# Mutating a minibinder against an octopus lipocalin-family protein

The target was a lipocalin/cytosolic fatty-acid binding domain-containing protein from Octopus, possibly just one domain of it.

Target sequence: MESFVGKWEQIDDEIPNHDAFLNTAGISEDRKKKMKTKSVIEYQPSGSQWKHVATDKKSKASQSYLFELGVPAVAEDLYGHKFKVVTNIEDRNKMKEVYTEWCDFDVNVVREISGNVMHITLTVKDVSCKVTFKKIV

Starting minibinder: SSRREREERIAELRRILREQRQLLGESKASLAATLERERKAGSGREREAAREHAATLRRVIALQERDIAETQQELAEAQ

All structures and changes in binding described here were computed, and none was confirmed by measurement.

## L63F

L63, on the binder's second helix, packed against the target's I11 and K134. Phenylalanine there underperformed the starting design badly in silico. No reliable pose emerged, perhaps because the ring was too bulky for the space leucine had filled.

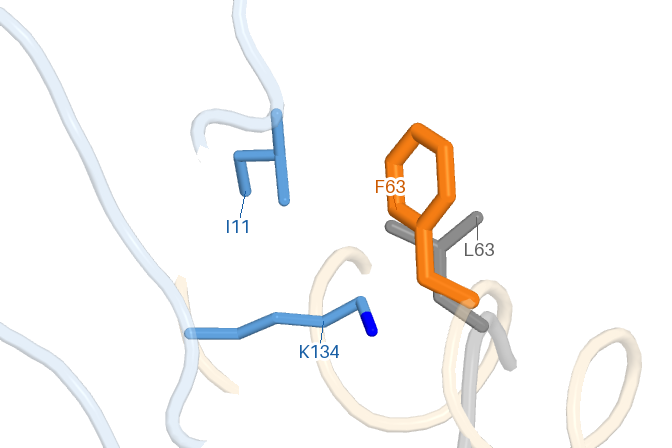
L63F beside target I11 and K134, with the old side chain gray, the new one orange and target residues blue. Only one of the repeated predictions is pictured each time, with dashes for its possible hydrogen bonds; the text counts only contacts that most of the models share.

## S27L

On the binder's first helix, S27 hydrogen-bonded to N116 in a target loop. Replacing it with leucine was predicted to be strongly deleterious, and the binder's placement became uncertain. Leucine's side chain cannot hydrogen-bond, which may have contributed.

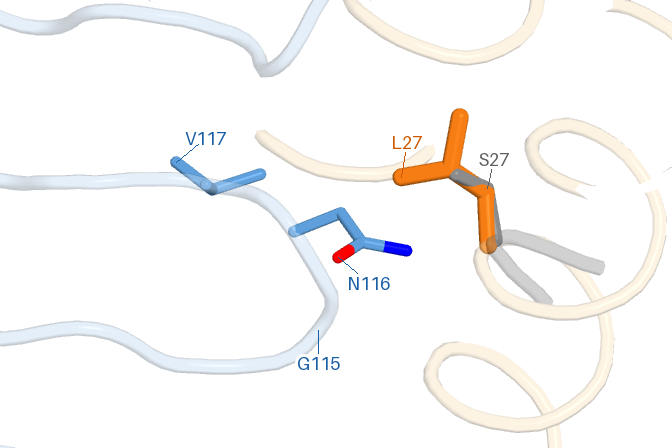
S27L with target G115, N116 and V117.

## R59G

R59, on the binder's second helix, packed against target I11, hydrogen-bonded to its backbone and formed a salt bridge with target D13. The glycine variant underperformed in silico. It adopted a different pose, with G59 just grazing target E2. Removing the side chain probably cost an anchor, and glycine also tends to destabilize helices.

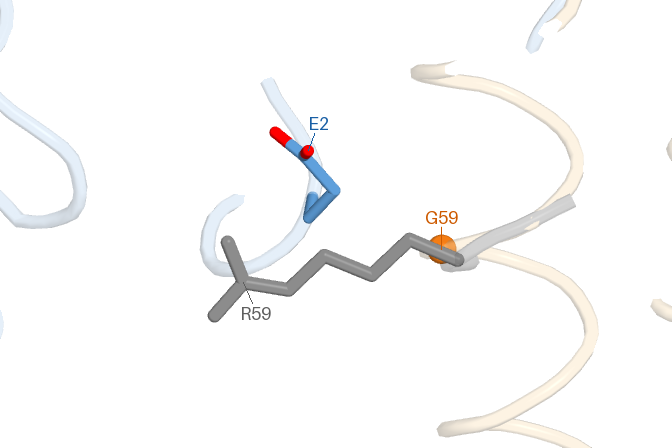
R59G near target E2, with the old binder overlaid on the new pose.

## L57R

The binder's L57, also on the second helix, only brushed target V117. The prediction for arginine was strongly deleterious, with no dependable pose. So light a contact hardly explains this, though a long, charged residue may have disturbed the binder's own packing.

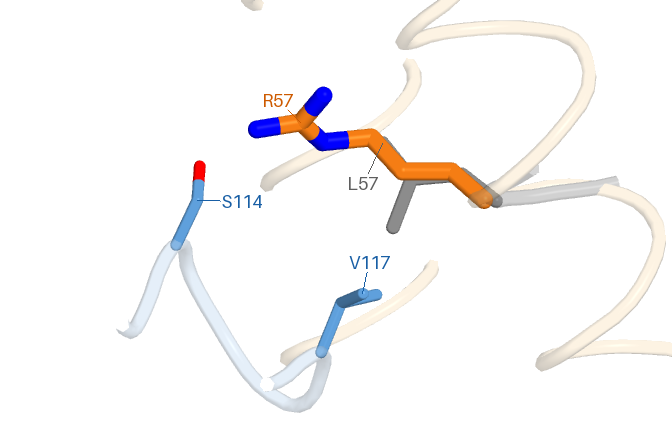
L57R overlaid on the earlier pose, near target S114 and V117.

## S27R

This mutation swapped the binder's S27, a hydrogen-bond partner of target N116, for arginine. It fell far short of the starting design in silico and could not be placed reliably. Arginine can donate hydrogen bonds, but may have been too long to sit against this loop.

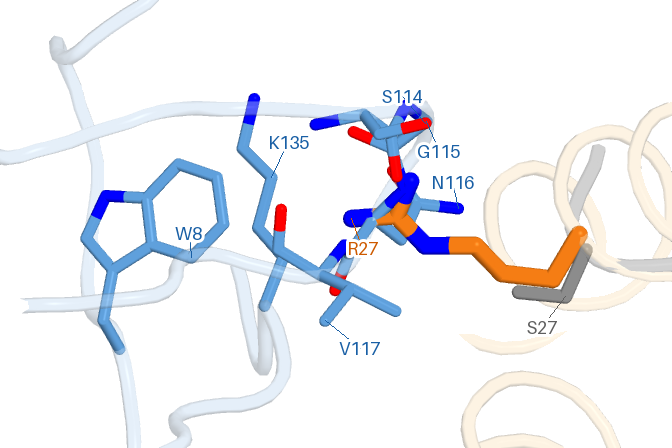
S27R overlaid on the earlier pose, with target N116, V117 and K135 among the residues drawn.

## L57I

Here the binder's L57, at the fringe of target V117, became isoleucine. The change was predicted to be neutral and was not kept. I57 made no consistent target contact, and binder E26 lost its hydrogen bond to target N116. A similarly sized hydrophobic residue seemed acceptable where arginine had not been.

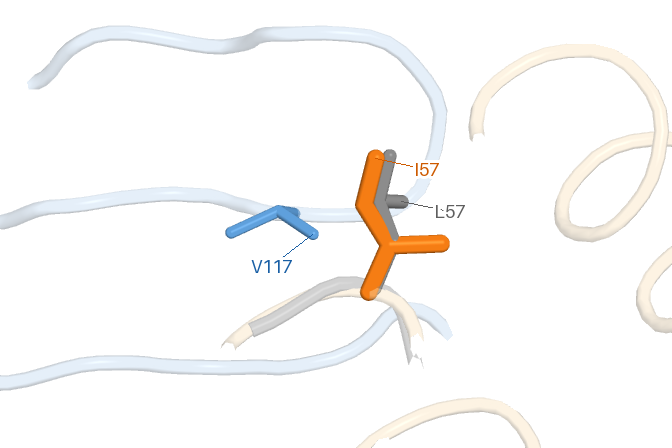
L57I near target V117.

## V60I

V60, on the binder's second helix, rested against target K134. Isoleucine adds just one carbon, yet the variant underperformed heavily in silico. No trustworthy pose was found, suggesting little spare room around the valine.

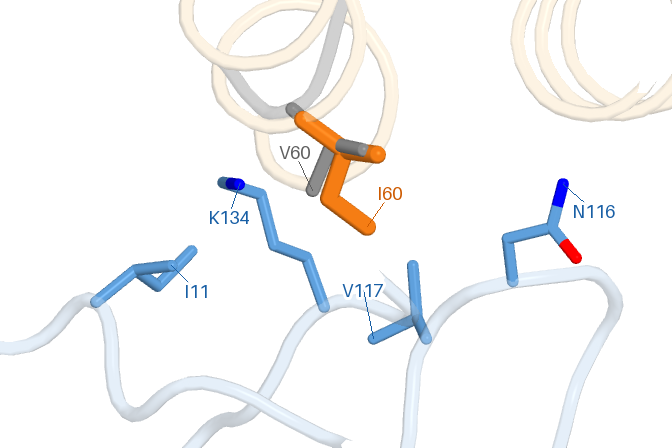
V60I overlaid on the earlier pose, with target I11, N116, V117 and K134.

## L63V

The binder's L63, lying against target I11 and K134, was shortened to valine. This was predicted to be deleterious, and the pose was uncertain. Together with L63F, it suggested that leucine's size and shape mattered more than hydrophobicity alone.

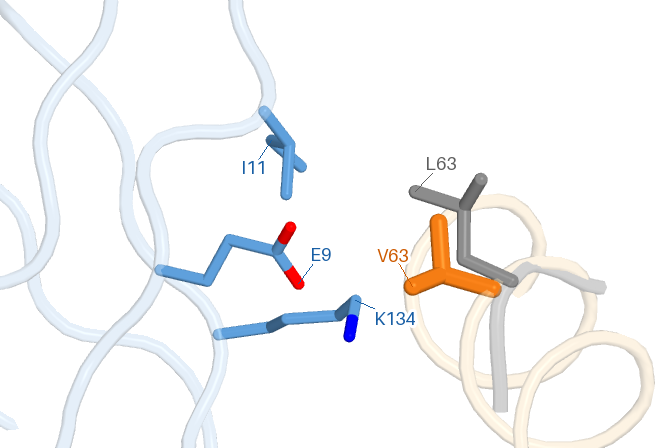
L63V overlaid on the earlier pose, with target E9, I11 and K134.

## T56Y

T56, on the binder's second helix, packed against V117 on a target strand. With tyrosine in its place, the variant underperformed by a wide margin in silico. It had no convincing pose, possibly because the ring could not fit between helix and strand.

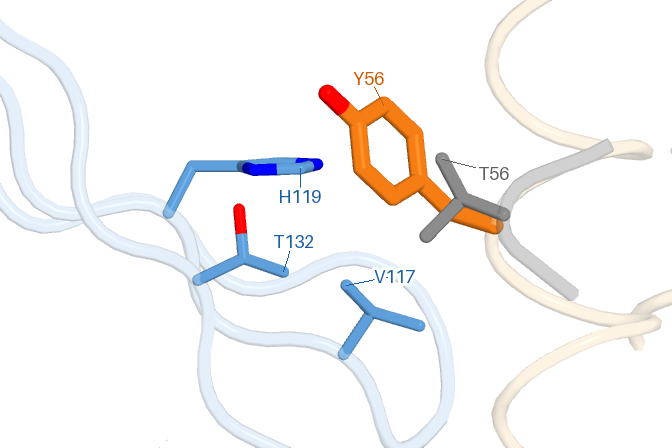
T56Y with target V117, H119 and T132.

## S27D

Aspartate replaced the binder's S27, which hydrogen-bonded to target N116. This variant far outperformed the starting design in silico and became the working design.

D27 kept the hydrogen bond and also packed against N116. Elsewhere, binder E19 gained contact with target V137, while binder L23 lost its backbone hydrogen bond to N116. A short carboxylate is a good acceptor for an asparagine amide, and it may have settled the first helix into a better position.

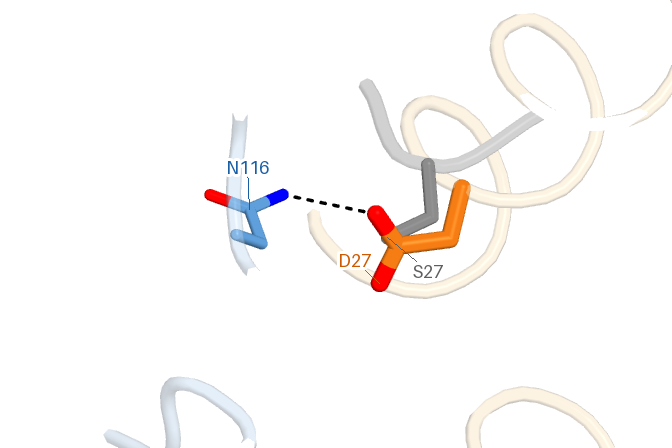
S27D beside target N116.

## T56R

In the new working design, the binder's T56, which lay against target V117, was changed to arginine. The mutation was predicted to be highly deleterious and left the pose unresolved. As with tyrosine, a large side chain probably crowded a spot suited to a small one.

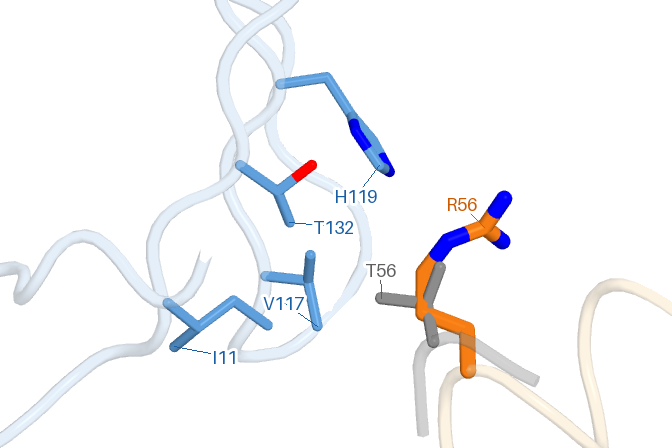
T56R with target I11, V117, H119 and T132.

## D27Y

The binder's D27, which both hydrogen-bonded to and packed against target N116, became tyrosine. In silico, the variant badly underperformed the working design. No reliable placement was found, consistent with leucine and arginine: larger residues seemed unwelcome beside this loop.

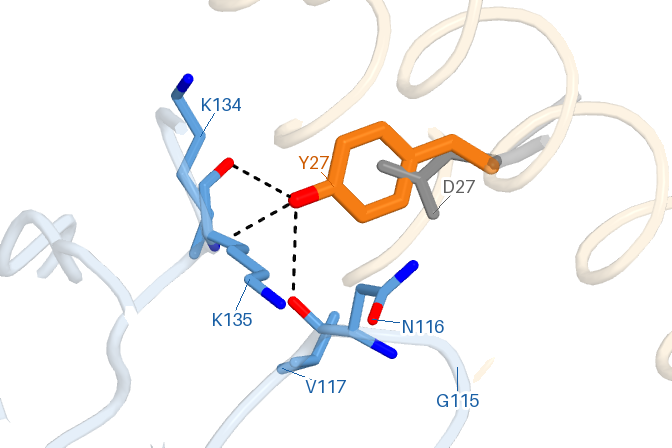
D27Y with target residues including N116, K134 and K135.

## V60Q

Glutamine took the place of binder V60, a packing partner of target K134. The predicted effect was severely deleterious, with no dependable pose. Glutamine is polar and isoleucine is not, but both are larger than valine, so crowding was a plausible shared cause.

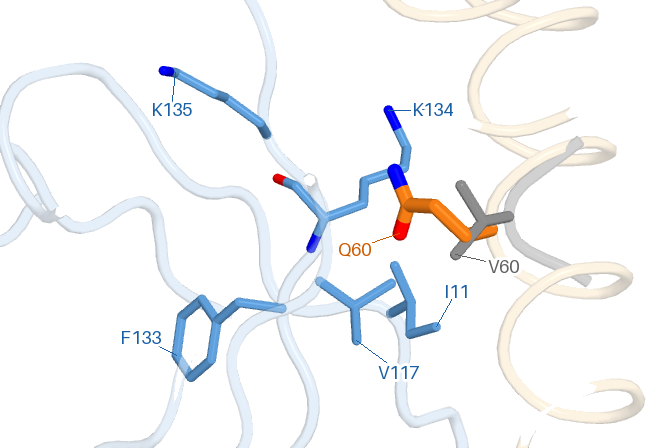
V60Q overlaid on the earlier pose, with target residues including I11, V117 and K134.

## D27N

This mutation turned binder D27, the partner of target N116, into asparagine, keeping its size but removing its charge. It underperformed markedly in silico. N27 made only glancing contact with target G115 and N116, and binder H53 no longer packed against target V117. Size alone therefore seemed insufficient to explain aspartate's advantage, which probably depended on the carboxylate.

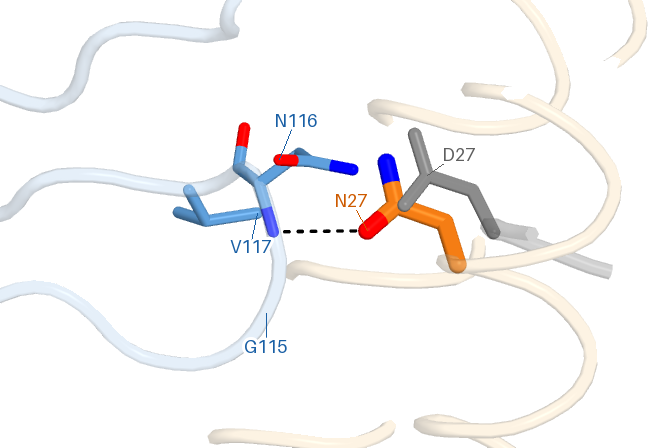
D27N with target G115, N116 and V117.

## Q20E

Q20, on the binder's first helix, just reached the target's last residue, V137. Glutamate was predicted to be beneficial, and this variant, which also carried S27D, became the working design. E20 packed against V137, presumably through the hydrocarbon part of its side chain. The contacts did not reveal why the added charge should help.

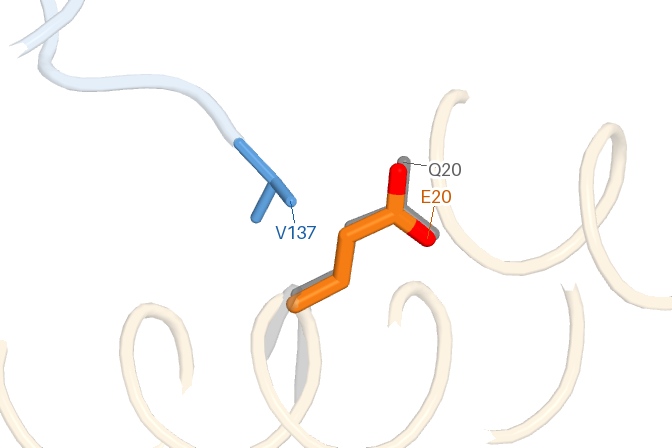
Q20E beside target V137.

## I16V

A helical turn earlier, the binder's I16 also packed against target V137. Trimming it to valine was predicted to be neutral, so the working design kept isoleucine. V16 preserved the contact, suggesting that the extra carbon contributed little.

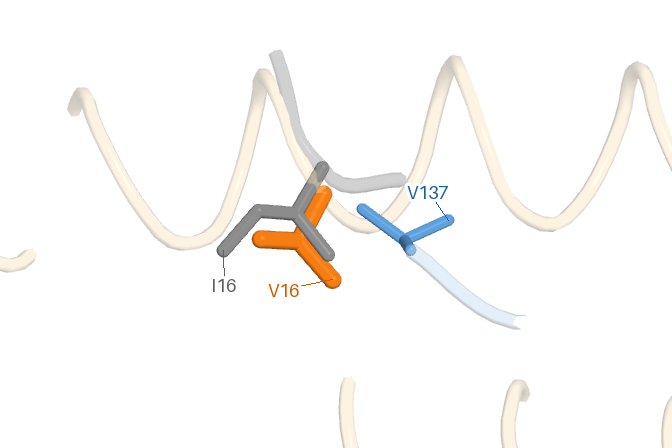
I16V beside target V137.

## R59K

In the working design, binder R59 held its packing and backbone hydrogen bond with target I11 and its salt bridge with D13, but also sat near the target's like-charged K38. Lysine performed about equally in silico and was not adopted. K59 retained the I11 and D13 interactions without the close approach to K38. Either long, positive side chain apparently served.

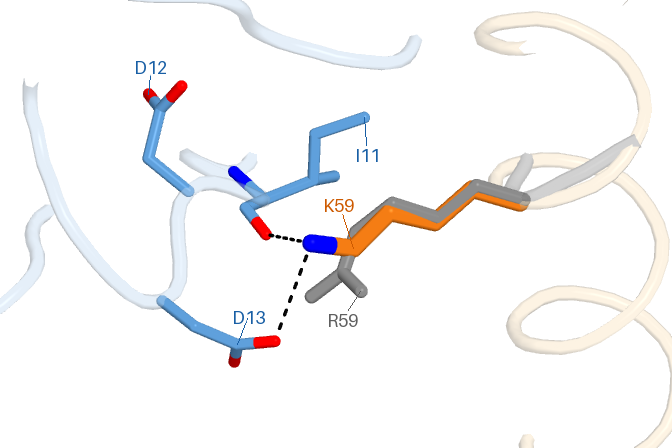
R59K with target I11, D12 and D13.

## R59F

Next, the binder's R59, with its links to target I11 and D13, became phenylalanine. This was predicted to be deleterious. F59 still packed against I11 but formed neither the hydrogen bond nor the salt bridge. Alongside glycine and lysine, it suggested that those polar interactions mattered.

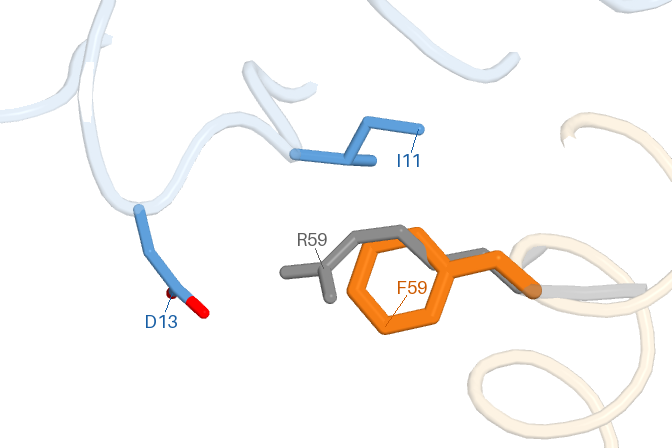
R59F with target I11 and D13.

## L63V alongside S27D and Q20E

Valine again replaced binder L63, the neighbor of target I11 and K134, now in the updated working design. The variant underperformed in silico. V63 contacted K134 but no longer I11. Binder R59 lost its I11 hydrogen bond and D13 salt bridge, moved away from target K38 and paired with target D12 instead. The shorter side chain may have let the helix shift.

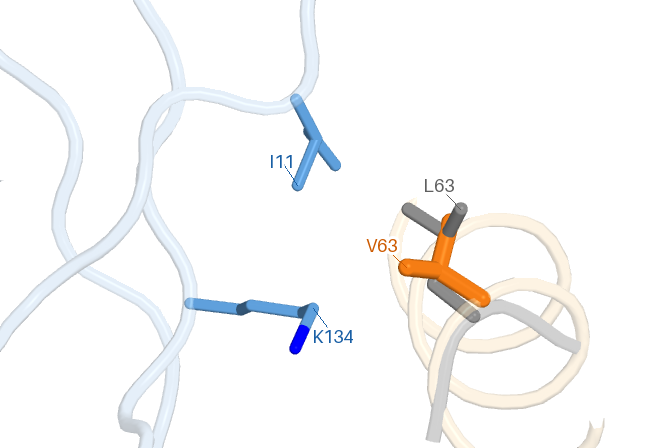
L63V with target I11 and K134.

## The final design

The best design carried S27D and Q20E. It far outperformed the starting design in silico, and its interface was predicted with confidence.

Final sequence: SSRREREERIAELRRILREERQLLGEDKASLAATLERERKAGSGREREAAREHAATLRRVIALQERDIAETQQELAEAQ

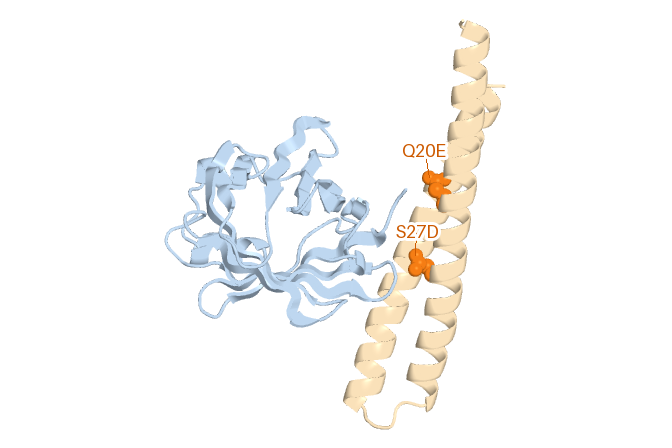
The final complex, with the target pale blue, the binder pale orange and the side chains that differ from the start as orange spheres.

## What this target wants from a binder

On the binder's first helix, the predictions favored aspartate at position 27, joining E26 in hydrogen bonding to target N116. Larger residues and even asparagine fared poorly there. Binder I16, E19 and E20 packed around target V137, with glutamate preferred over glutamine at 20 and valine tolerated at 16. Binder L23 lay against target K135 and I136.

On the second helix, the predictions favored closely fitted side chains: T56 against target V117, V60 against target K134, and L63 against target I11 and K134. Position 59 needed a long, positive residue, arginine or lysine, to reach the target's I11 backbone and D13. Binder H53 hydrogen-bonded to target S114, and binder D67 paired with target K134 despite lying near the target's like-charged E9, but neither was varied.

The computed results argued against enlarging binder positions 56, 60 or 63, shortening 63, removing the charge at 27 or 59, and placing arginine at 57, where leucine and isoleucine served about equally.